# Designing a nanobody against Bacteriocin-protection, YdeI or OmpD-Associated, from Actinomycetes

Target: MTDNALLLADAAAWRAWLAEHHETARDVWLMIAKKNGNATTVTIDEALDEALCHGWIDSHRRAFDGDYYLQRYSPRTRRSPWSSINVAKAEALTAAGRMRPAGRAAIETAKTTGRWPA

Starting nanobody, numbered sequentially along the chain: EVQLVESGGGLVQPGGSLRLSCAASGFTFSSYGMAWFRQAPGKEREGVSGILVLIGRTYYADSVKGRFTISSDNAKNTVYLQMNSLRPEDTAVYYCARTVGGYLSVLDDSGMHYWGKGTLVTVSS

Every structure and binding outcome here is predicted by computation, and none is measured.

## CDR3 and the target's N-terminal loop

Problem: What happens when two glycines in the binder's CDR3 gain large side chains, as G101F/G111R?

Solution: The modelled interaction gets stronger, and this becomes the working design. G101 only grazes target L6, whereas F101 rests against target L8 and the helix residue A13. Position 111 goes from no stable contact to brushing target D3. The added hydrophobic packing is a plausible cause, but neither swap is tested alone.

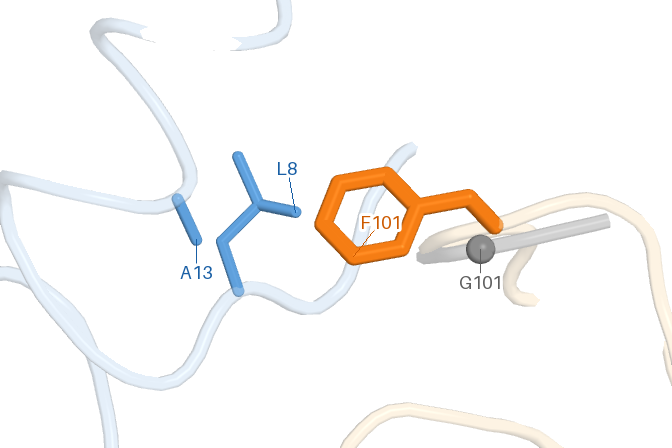
G101F near target L8 and A13, with the old side chain gray, the new one orange and target residues blue. Here and below, any dashes link polar atoms that lie close in one sampled model; some don't hold up in repeat predictions, and the text doesn't count them.

Problem: How does G102V/Y103G, which shifts bulk along CDR3, fare?

Solution: It is strongly disfavored by the calculation. In the working design, G102 makes a backbone-to-backbone hydrogen bond with target L7, and Y103 lightly touches target D3, A5 and L6. The variant has no reliable pose. Valine may crowd the paired backbones, or the missing ring may matter.

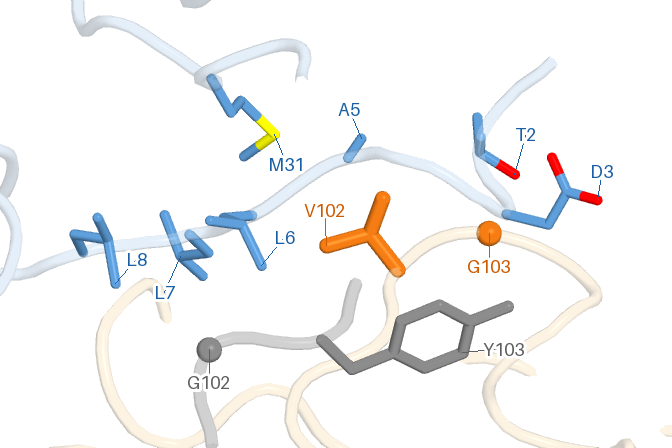
G102V/Y103G laid onto the earlier pose, near target A5, L6 and L7.

Problem: What does L104V, one carbon shorter, do in CDR3?

Solution: It outperforms the working design in silico and replaces it. Both residues bond to the backbone of target A5 and lie against A5 and L7. Valine trades contact with target M31 for L6, and binder Y103 gains a hydrogen bond to target N4. Valine favors an extended backbone, which may help the two chains pair.

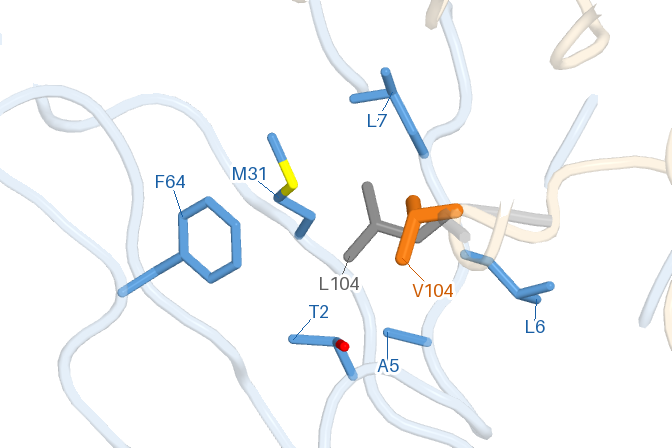
L104V among target A5, L6, L7 and M31.

Problem: What about a polar side chain at the same position, V104N?

Solution: This is expected to reduce affinity sharply. Asparagine keeps the backbone pairing and adds another hydrogen bond to the backbone of target A5, but loses the packing against target L6 and L7. Binder Y103 also releases target N4. The new bond apparently cannot repay the lost hydrophobic contact.

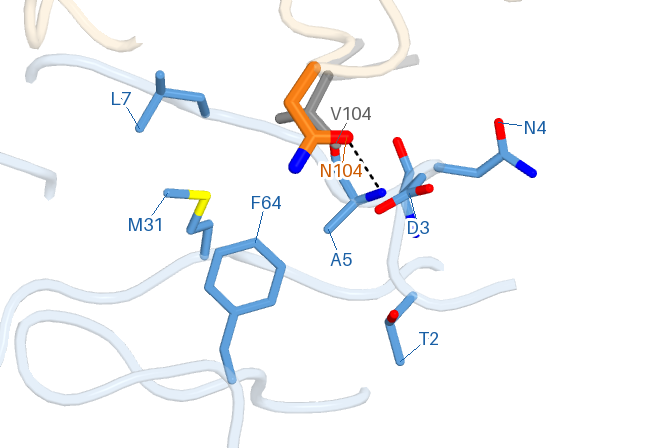
V104N near target A5, L7 and M31.

## CDR2 and CDR3 around target L7

Problem: In CDR2, what follows from exchanging one isomer for another, I55L?

Solution: The variant is far inferior by the score. Both side chains sit against target L7 and Y68, so their own contacts do not explain the drop. In CDR3, however, Y103 loses its bond to target N4 and V104 leaves target L6, suggesting that the altered shape shifts the wider fit.

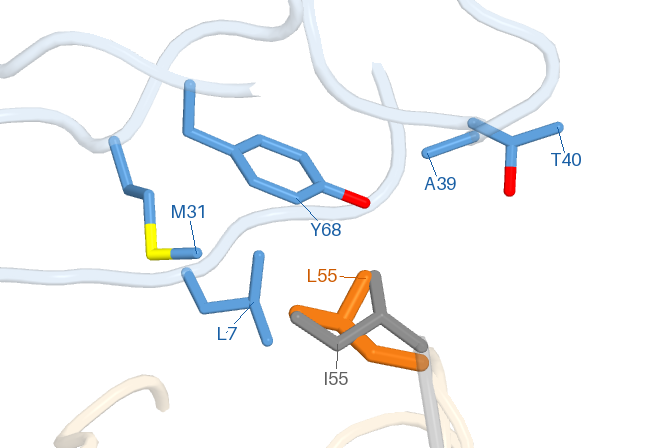
I55L beside target L7 and Y68.

Problem: How does CDR3 respond to G102Y/Y103I?

Solution: It underperforms badly in silico. The working design has G102 paired with the backbone of target L7, and Y103 bonded to target N4 and resting on L6. The variant cannot be placed with confidence. As in the earlier round at these positions, both residues change, so neither can be singled out.

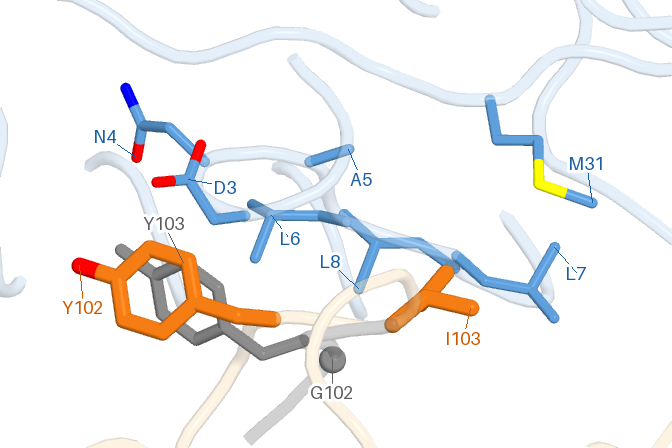
G102Y/Y103I overlaid on the earlier pose, near target N4, L6 and L7.

Problem: What is the effect of shortening a CDR2 leucine with L52V?

Solution: The modelled interaction gets much weaker. L52 presses against target L7, and with valine no dependable pose emerges. Leucine's extra reach is probably needed to help enclose that hydrophobic side chain.

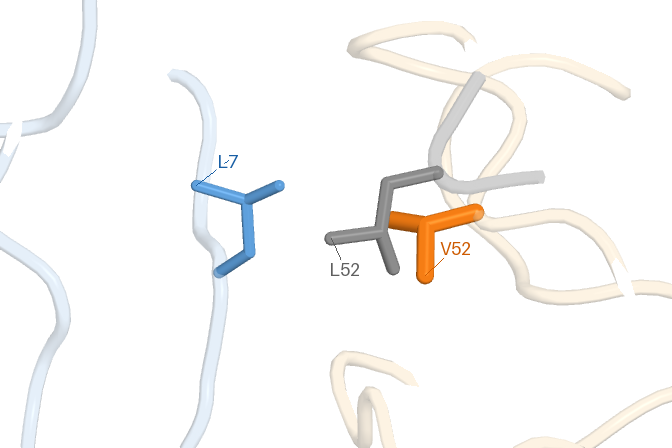
L52V next to target L7.

## The flanks of the binding loops

Problem: What does H113D, a negative charge late in CDR3, do?

Solution: The calculation favors it, and it joins the working design. Neither histidine nor aspartate holds a steady contact with the target, so the contacts leave this gain unexplained. An effect on the loop's own shape is possible.

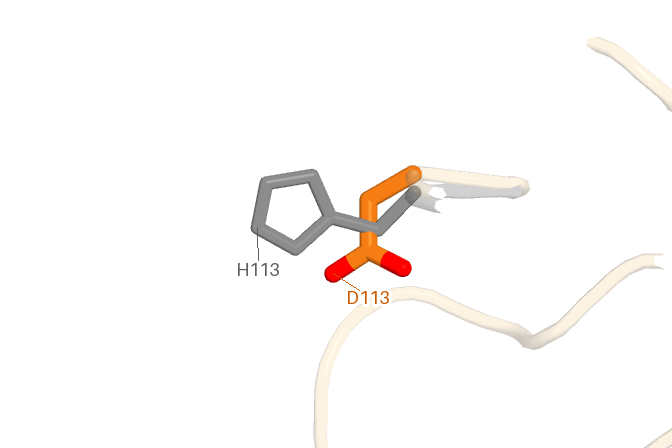
H113D, with no target residue close enough to be drawn.

Problem: How does I55V/S105I, one swap each in CDR2 and CDR3, compare?

Solution: It is inferior by the score. V55 retains isoleucine's contacts with target L7 and Y68. S105 hydrogen-bonds to the backbone of target T2, which I105, lacking a hydroxyl, merely skims. Binder F101 gains target W17, while Y103 loses target L6. The missing hydrogen bond may contribute, though the swaps are not separated.

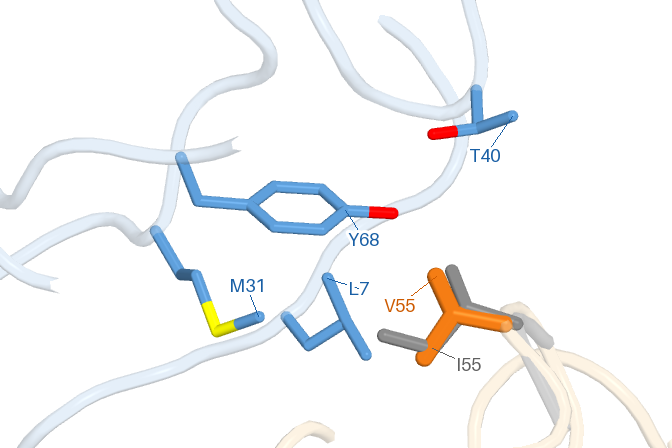
I55V near target L7 and Y68.

Problem: What comes of removing a CDR3 carboxylate with D108G?

Solution: Predicted affinity is essentially unchanged, so the working design keeps D108. Neither residue touches the target consistently. Binder R111 gains a salt bridge with target D3, while S105 loses its bond to the backbone of target T2, and the two effects may cancel.

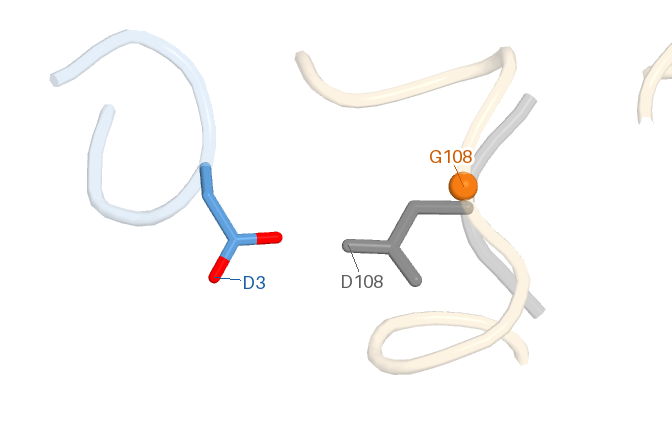
D108G near target D3.

Problem: What if a tyrosine goes from both CDR2 and CDR3, as Y59R/Y103L?

Solution: The pair is heavily disfavored by the calculation. Beforehand, Y59 only grazes target F64, while Y103 bonds to target N4 and packs against N4 and L6. Afterward there is no trustworthy pose. Every round replacing Y103 ends this way, which implicates the tyrosine, although a second swap is always present.

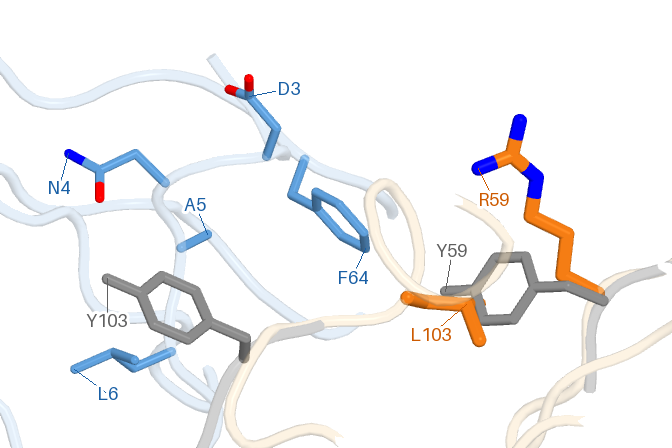
Y59R/Y103L placed on the earlier pose, near target N4, L6 and F64.

Problem: What do two aromatic rings in CDR3, V104Y/S105W, bring?

Solution: A large reduction in affinity is expected. Y104 reaches target F64 and bonds to the backbone of T2, but gives up valine's backbone pairing with target A5 and its packing on L6 and L7. W105 loses serine's bond to target T2 and finds no steady partner, and Y103 leaves target L6. The rings seem too bulky to preserve the close fit.

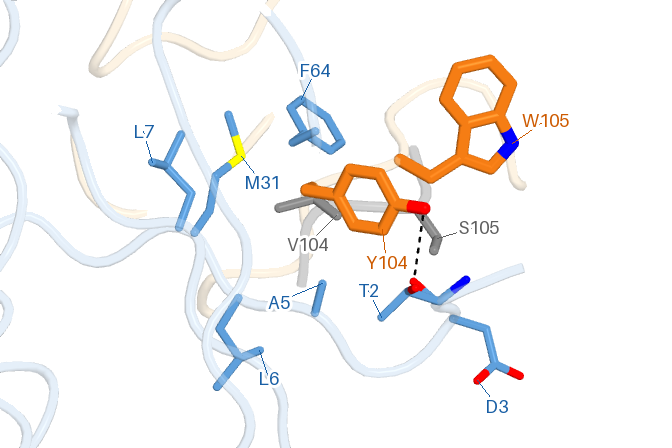
V104Y/S105W near target T2, A5, L7 and F64.

Problem: And two serines in CDR3, V100S/D108S?

Solution: This pair is superior by the score and is carried forward. Position 100 has no lasting target contact before or after. Unlike aspartate, S108 hydrogen-bonds to target D3, and binder R111 forms a salt bridge with that same residue. D108G also produced the bridge without a net gain, so the hydroxyl at 108 may matter, though V100S could contribute indirectly.

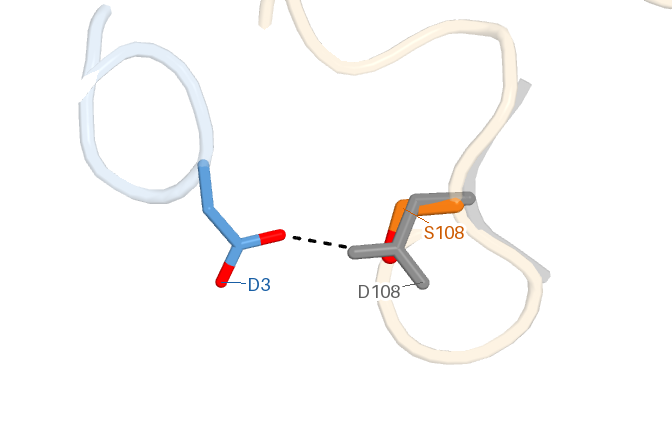
D108S beside target D3.

## The hydrophobic patch and its rim

Problem: How does an amide serve in CDR2, with I55N?

Solution: It is expected to enhance affinity, and the working design adopts it. Asparagine still lies against target L7, but replaces isoleucine's packing on target Y68 with a hydrogen bond. Binder V104 gains target M31 and loses T2. A tyrosine offers a polar partner as well as a ring, which may explain why asparagine suits this site better than the aliphatic residues tried.

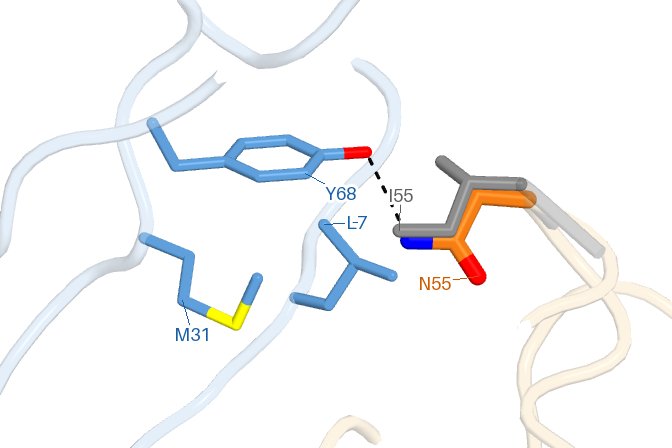
I55N with target L7 and Y68.

Problem: In this new setting, what does restoring the CDR3 leucine, V104L, do?

Solution: The modelled interaction weakens. Leucine keeps the backbone bond to target A5 and the packing on A5, L6, L7 and M31, but loses M1. Binder R57 drops its salt bridge with target D67, and F101 slides from target L8 and A13 to A16, E20 and H21. The longer side chain appears to displace other parts of the interface.

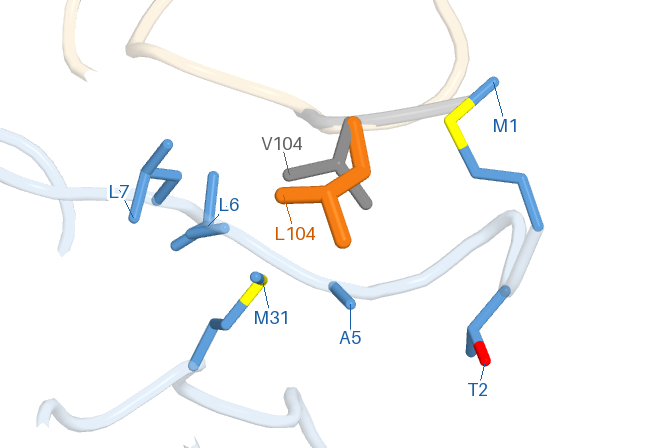
V104L among target M1, A5, L6, L7 and M31.

Problem: What does a polar ring do in CDR2, as L54H?

Solution: It underperforms in silico and is not kept. Histidine preserves leucine's contacts with target L7 and A9 and adds a hydrogen bond to the backbone of target T40. The contacts alone do not account for the decline, but partly burying a polar ring may cost more than the bond returns.

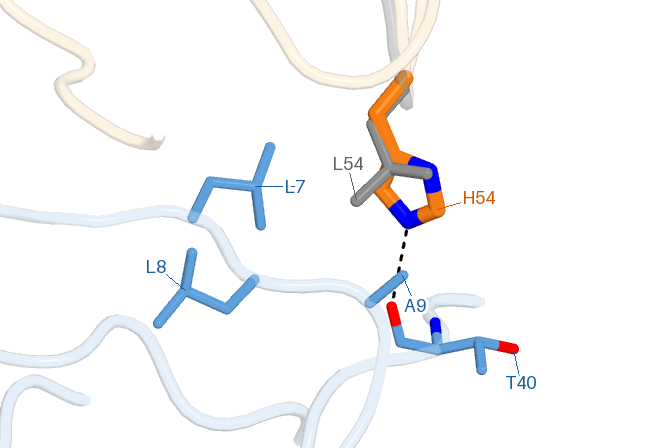
L54H near target L7, A9 and T40.

## What this target wants from a binder

The best design carries I55N/V100S/G101F/L104V/D108S/G111R/H113D. It is far superior to the start by the score, and its interface is predicted with confidence.

Its sequence: EVQLVESGGGLVQPGGSLRLSCAASGFTFSSYGMAWFRQAPGKEREGVSGILVLNGRTYYADSVKGRFTISSDNAKNTVYLQMNSLRPEDTAVYYCARTSFGYVSVLSDSRMDYWGKGTLVTVSS

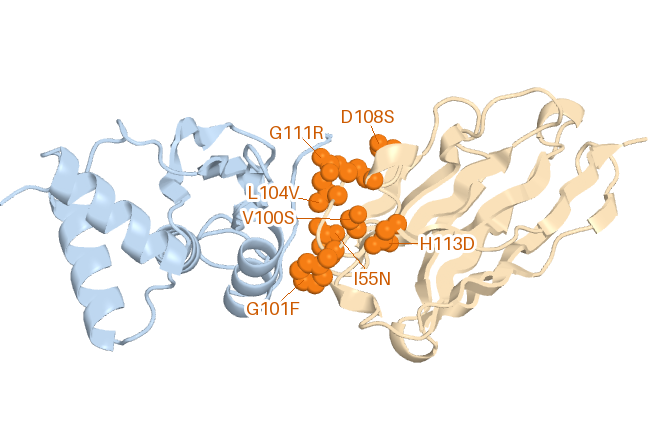
The final complex, with the target pale blue, the binder pale orange and side chains that differ from the start as orange spheres.

The predictions favor a binder that pairs its backbone with the target's N-terminal loop and surrounds target L7. In CDR3, G102 and V104 supply the backbone bonds to target L7 and A5, Y103 covers target L6, and F101 reaches target L8 and A13. Position 104 does best with a compact hydrophobic side chain.

In CDR2, the calculations prefer leucines at 52 and 54 against target L7, and an amide at 55 for target Y68. Binder Y59 rests on target M1. Acidic target residues meet positive or hydroxyl-bearing partners: binder R57 for D65 and D67, and S105, S108 and R111 for D3. Binder S100 and D113 come with predicted gains but make no steady contact.

The predictions argue against shortening L52, placing leucine at 55 or histidine at 54, and making 104 polar or larger. Paired swaps that replace G102 or Y103, or put hydrophobic bulk at 105, are also disfavored. An extra hydrogen bond is a poor trade in these models when it costs hydrophobic packing on target L6 and L7.